Biochemist: What is the target, and where is its site?

Structural biologist: It is a bacterial SMc04008-like domain-containing protein, and the site spans several helices and loops. All structures and outcomes here are computed, with no experimental confirmation.

Biochemist: The target sequence is MTDTRTELEAAVFRRLVQHLRDRPEVQNIDLMNLAGFCRNCLSNWYADAAAEKGEPIDKEAARELVYGMPYAEWKARHQTEATPEQQAAFAAKQAAAHKA

The starting minibinder is LFHMSPDDIIDEFHRRFSKAETEEDFERRIRMIEEVLENVDNLDSAEREELLFLRMKGFERLRELRAARAAANQ

Here is the predicted structure of the unmutated complex.
Amino acid sequence: MTDTRTELEAAVFRRLVQHLRDRPEVQNIDLMNLAGFCRNCLSNWYADAAAEKGEPIDKEAARELVYGMPYAEWKARHQTEATPEQQAAFAAKQAAAHKA
Amino acid sequence: LFHMSPDDIIDEFHRRFSKAETEEDFERRIRMIEEVLENVDNLDSAEREELLFLRMKGFERLRELRAARAAANQ
């Protein structure tokens, strides 16, 4: 059946997702600035893996797996406008990535 | 392209980005993202952030591919 390593990795993923759900004040831009990924990255990676296994899922379903609610609802409840500090950090990373 | 919802545009870029393999692929996708950012008026802040983030990842991937090409030519 599923090997033990796969089950452990799945358990860690579920723990990560729950950890993020418990901290909705952490904005996706914070994660982008700190670690180079965000909640939407996790949903996209999940959807990519599903498609690679021949079982594609709807992108909103993948978002609900990560957010625990419809994405539009999460944005309405928790998304805030970027602060000047968040925006400056984001702009700096954009500029650094663009440099040829 | 400009008649699709912003969410549908972002999803299309993600699908194409996950399949991109060459420098030309990533250059094209970055150009398309820039056109959306410049020309689509109804992006919310989360959508704009996600597009800018995808553009950043595209530039990072280009850098990796260019470095790999340079190393292979050594």

How do they meet?

Structural biologist: The binder's first helix makes salt bridges with target K59 and R63. Its third lies along target I29, M32, F90 and A97.

Biochemist: The first candidate changes the binder's A to R at position 46 and E to D at 49.

Structural biologist: It ranks far lower, with no reliable placement. In the third helix, A46 grazes target Y71, K75 and Q79, while E49 rests on target I29 and F90. Arginine may crowd its spot, or aspartate may fall short.

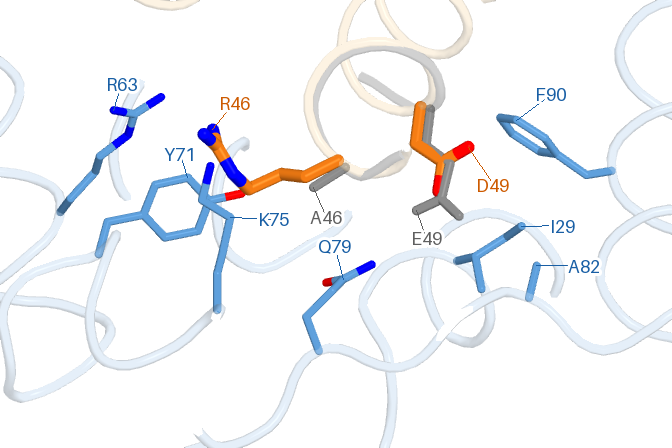
A to R at 46 and E to D at 49, overlaid on the parent pose near target K75 and F90, with old side chains gray, new ones orange and target residues blue. Only one of the repeated predictions is pictured each time, with dashes for its possible hydrogen bonds; some don't hold up in repeat predictions, and the text doesn't count them.

Biochemist: What about D to E at position 8, A to V at 46, K to R at 57 and F to Y at 59?

Structural biologist: A large predicted loss, leaving the pose uncertain. Binder D8 pairs with target K59, and binder F59 lies against target A97 and H98. Even conservative mutations might disturb these fits.

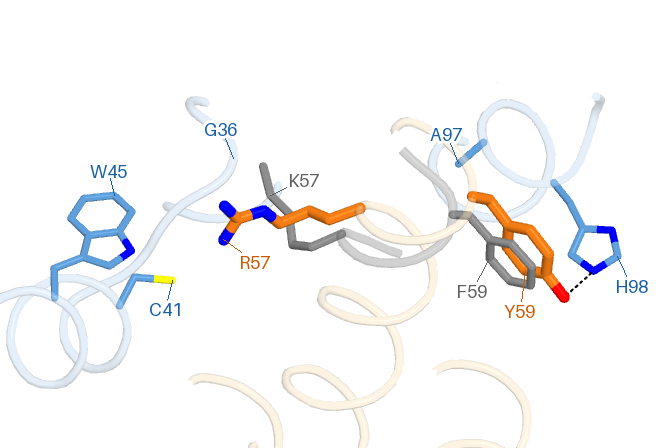
F to Y at 59 and K to R at 57, near target G36, A97 and H98.

Biochemist: And D to E at positions 8 and 44, with F to L at 53?

Structural biologist: That is predicted to be very harmful, and no dependable pose emerges. Both aspartates form salt bridges in the parent sequence. Binder F53 covers target M32, G36, C41 and F90, a patch leucine may underfill.

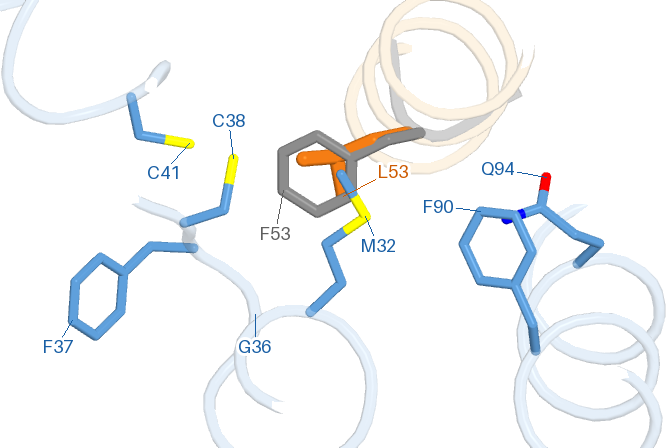
F to L at 53, overlaid on the parent pose near target M32, C41 and F90.

Biochemist: Next, D to A at position 11, H to Q at 14 and E to D at 47?

Structural biologist: It ranks far lower, without a convincing placement. Binder D11 touches target K59, and binder H14 packs against target N44 and hydrogen-bonds to target D48. Losing the ring could loosen the first helix.

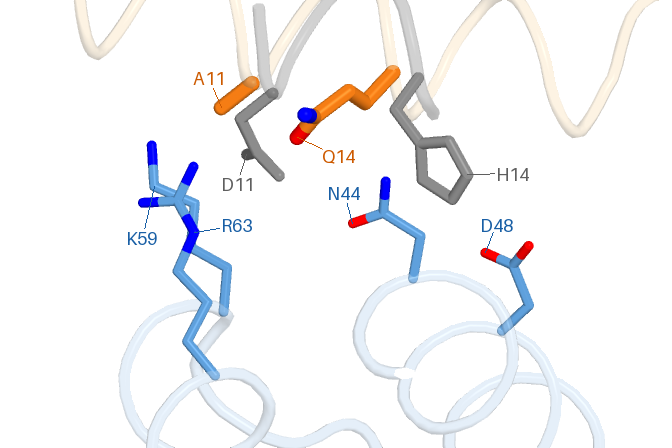
H to Q at 14 and D to A at 11, overlaid on the parent pose near target N44, D48 and K59.

Biochemist: How about N to I at position 39, E to Y at 49, L to Q at 52 and M to S at 56?

Structural biologist: The predicted loss is large and the pose unresolved. Binder L52 and M56 cover target F90, K93, Q94 and A97 between them. Serine would cover less, and tyrosine might crowd position 49.

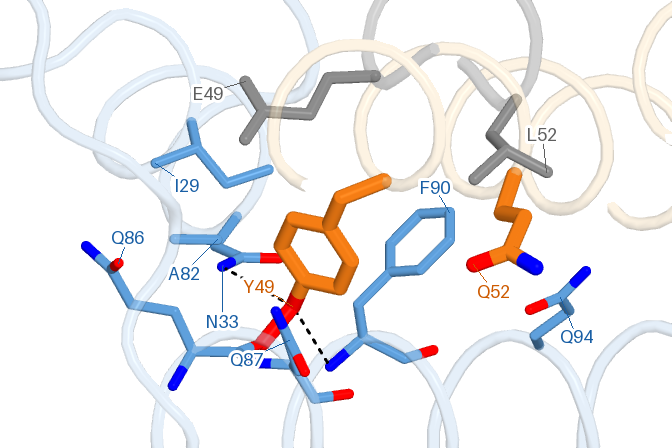
E to Y at 49 and L to Q at 52, near target I29, F90 and Q94.

Biochemist: What of E to R at position 21 and A to R at 70?

Structural biologist: A predicted gain, so both enter the parent sequence. Neither position steadily touches the target before or after, and binder R63 loses its hydrogen bonds to the backbone of target A96 and A97. The contacts offer no explanation.

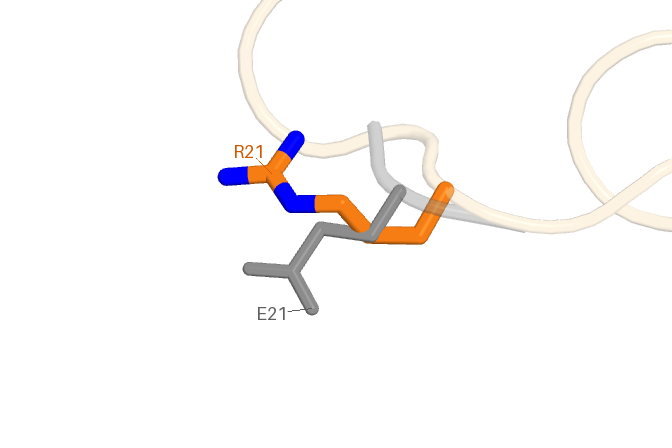
E to R at 21, with no target residue close enough to show.

Biochemist: Then E to Q at position 47 and E to L at 49?

Structural biologist: This ranks lower and is dropped. Binder L49 adds target M32 to its nonpolar neighbors, but Q47 no longer brushes target K75. Binder D7 also loses its salt bridge to target R63, and M56 its packing on target A97, perhaps outweighing the added contact.

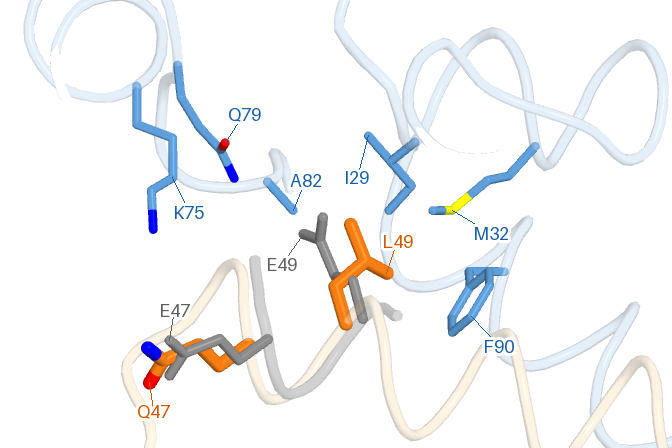
E to L at 49 and E to Q at 47, near target I29, M32 and K75.

Biochemist: H to R at position 14, with F to V at 59?

Structural biologist: They are predicted to be very harmful, with no trustworthy pose. Both remove rings that lie against the target, H14 at target N44 and F59 at target A97 and H98. Either could matter.

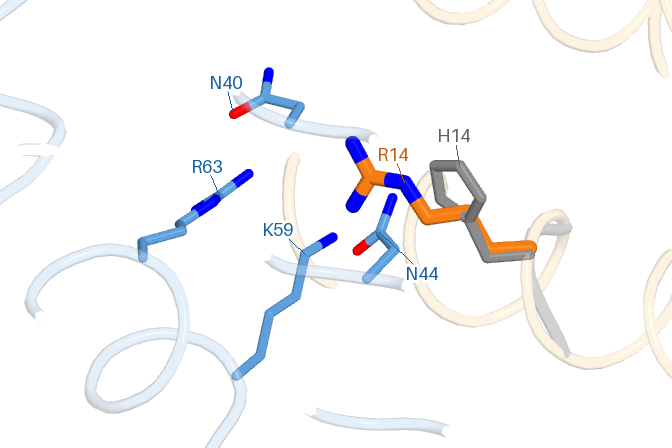
H to R at 14, overlaid on the parent pose near target N40 and N44.

Biochemist: D to N at position 44, with K to L at 57?

Structural biologist: It ranks far lower and cannot be placed reliably. Neutral asparagine cannot keep the salt bridge from the binder's loop residue D44 to target K75. Binder K57 only skims target C41, but its mutation may contribute.

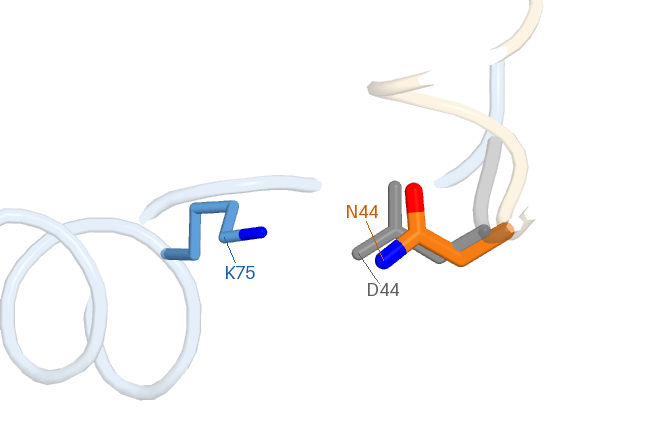
D to N at 44, overlaid on the parent pose beside target K75.

Biochemist: Now D to S at position 11, F to M at 17, E to Q at 47 and E to L at 49?

Structural biologist: A predicted gain, and all four are kept. Binder S11 trades aspartate's salt bridge with target K59 for packing there and a hydrogen bond to target R63. Binder D7 now reaches target Y71 and takes over target K75 from D44, while L49 rests on target I29 and F90. The mutations at 47 and 49 rank lower by themselves, so S11, M17 or both seem to make the difference, though M17 has no steady target contact.

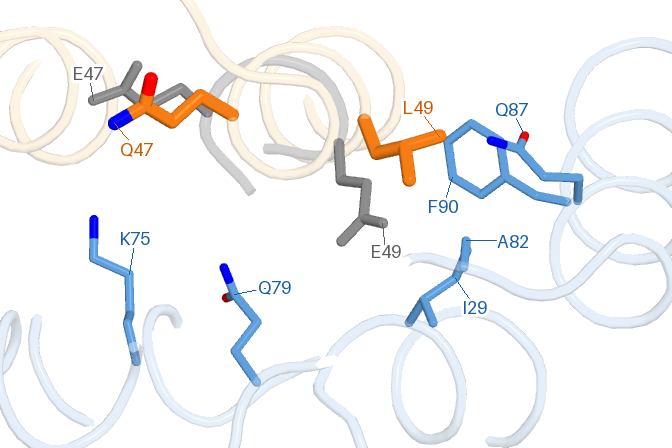
E to L at 49 and E to Q at 47, near target I29, K75 and F90.

Biochemist: What about D to N at position 8, R to K at 55, K to T at 57 and R to L at 63?

Structural biologist: A large predicted loss, with the pose in doubt. Binder D8 pairs with target R63, while binder R55 and R63 hydrogen-bond to target Q94 and the target A96 backbone, respectively. These mutations could weaken all three links.

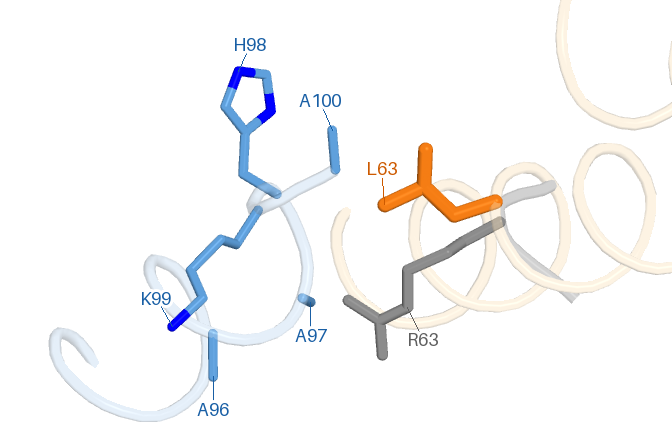
R to L at 63, overlaid on the parent pose near target A96 and A97.

Biochemist: S to Q at position 45, L to I at 49 and L to E at 52?

Structural biologist: The set is predicted to be helpful and becomes the parent sequence. Binder Q45 exchanges serine's hydrogen bond to target E81 for one to the target A82 backbone, and packs there too. Binder I49 retains target I29 and F90. Binder E52 still touches target F90 and hydrogen-bonds to target Q94, while R55 switches to target H98. The added polar links may help, but no mutation is isolated.

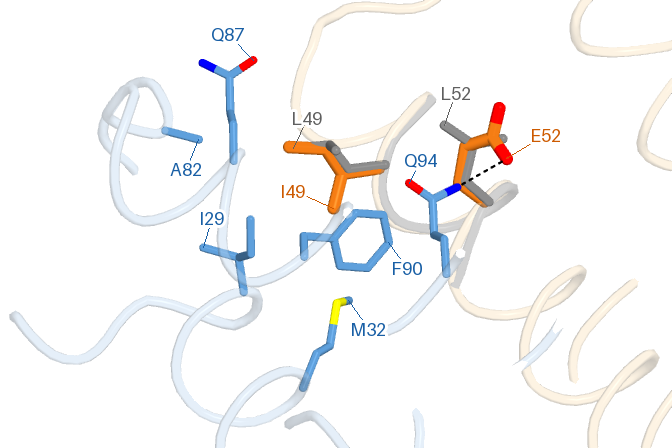
L to I at 49 and L to E at 52, near target I29, F90 and Q94.

Biochemist: R to Y at position 15 and R to M at 55?

Structural biologist: It ranks far lower. Binder Y15 loses arginine's faint contact with target D48, and M55 packs against target H98 without the hydrogen bond. The pose shifts, and binder D7 lets go of target R63, Y71 and K75. The arginines may help keep the binder aligned.

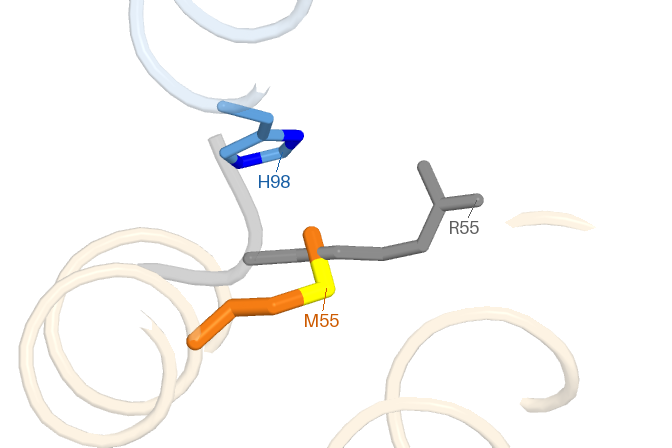
R to M at 55, beside target H98.

Biochemist: H to N at position 14, K to V at 19, R to K at 55 and E to Q at 60?

Structural biologist: They are predicted to be very harmful, leaving no credible pose. Binder H14 sits against target N40, C41 and N44, which smaller asparagine may cover poorly. Lysine might also miss the hydrogen bond to target H98.

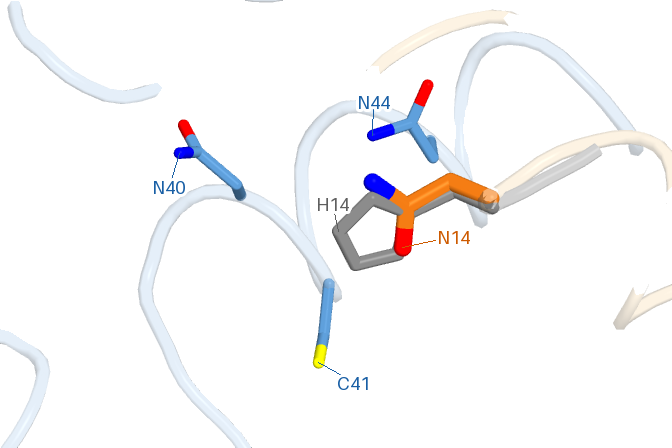
H to N at 14, overlaid on the parent pose near target N40, C41 and N44.

Biochemist: S to P at position 18, E to D at 50, F to L at 53 and E to M at 60?

Structural biologist: Another large predicted loss, with placement unsettled. Binder S18 hydrogen-bonds to target D48, and proline lacks its hydroxyl and can distort a helix. Binder E50 and F53, both against target M32, also shrink.

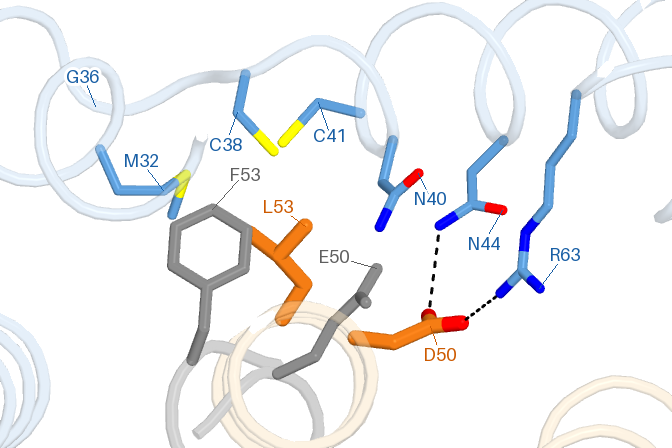
F to L at 53 and E to D at 50, near target M32, N40 and C41.

Biochemist: K to E at position 19, with E to D at 50?

Structural biologist: This ranks far lower, without a reliable pose. Binder E50 packs on target M32 and hydrogen-bonds to target N40, which aspartate may not reach. Alternatively, binder E19 may repel target E52, which the lysine grazes.

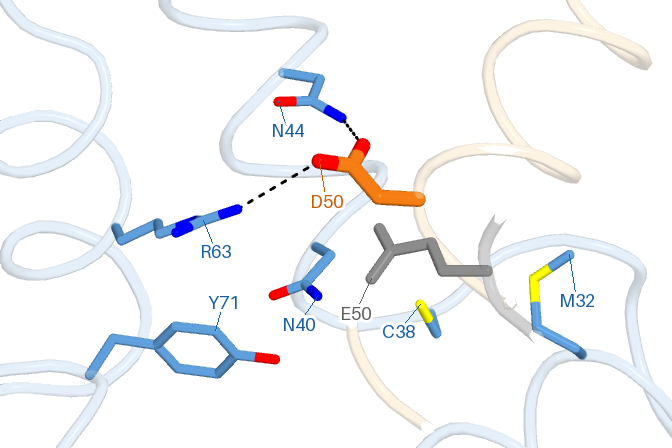
E to D at 50, near target M32 and N40.

Biochemist: Q to S at position 45, A to D at 46 and E to L at 52?

Structural biologist: The predicted loss is large, and the pose uncertain. The reversions remove the side chains bonding to target A82 and Q94. Both restored residues appear in earlier parent sequences, so suspicion also falls on the new charge where binder A46 meets target Q79.

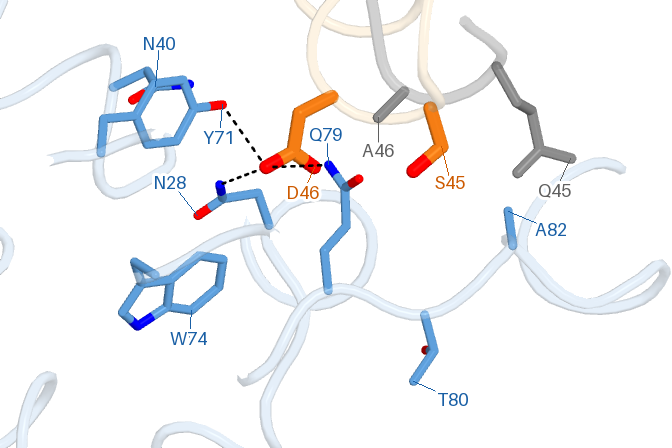
A to D at 46 and Q to S at 45, near target Q79 and A82.

Biochemist: Which design is best overall?

Structural biologist: The one that introduces Q45, I49 and E52. It ranks far higher than the start, with a confident predicted interface. Its sequence is LFHMSPDDIISEFHRRMSKARTEEDFERRIRMIEEVLENVDNLDQAQRIELEFLRMKGFERLRELRAARRAANQ

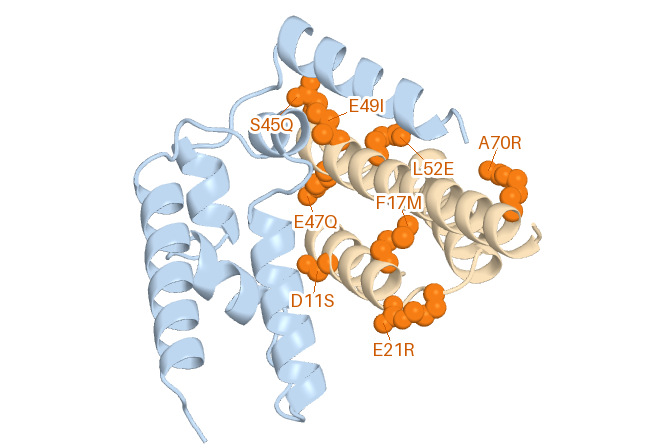
The final complex, with the target pale blue, the binder pale orange and mutated side chains as orange spheres.

Biochemist: What does this target want from a binder?

Structural biologist: The predictions favor nonpolar binder residues along the third helix: I49 and F53 against target I29, M32 and F90, then M56 and F59 around target A97. Beside them, they favor long polar side chains, Q45, E50, E52 and R55, hydrogen-bonding to target A82, N40, Q94 and H98, respectively. On the first helix, they favor acidic D7, D8 and E12 facing target K75, R63 and K59, with small S11 and the H14 ring. They disfavor shrinking binder positions 50, 53 or 56 and replacing A46, H14 or R55, although each warning rests on mutations made in combination.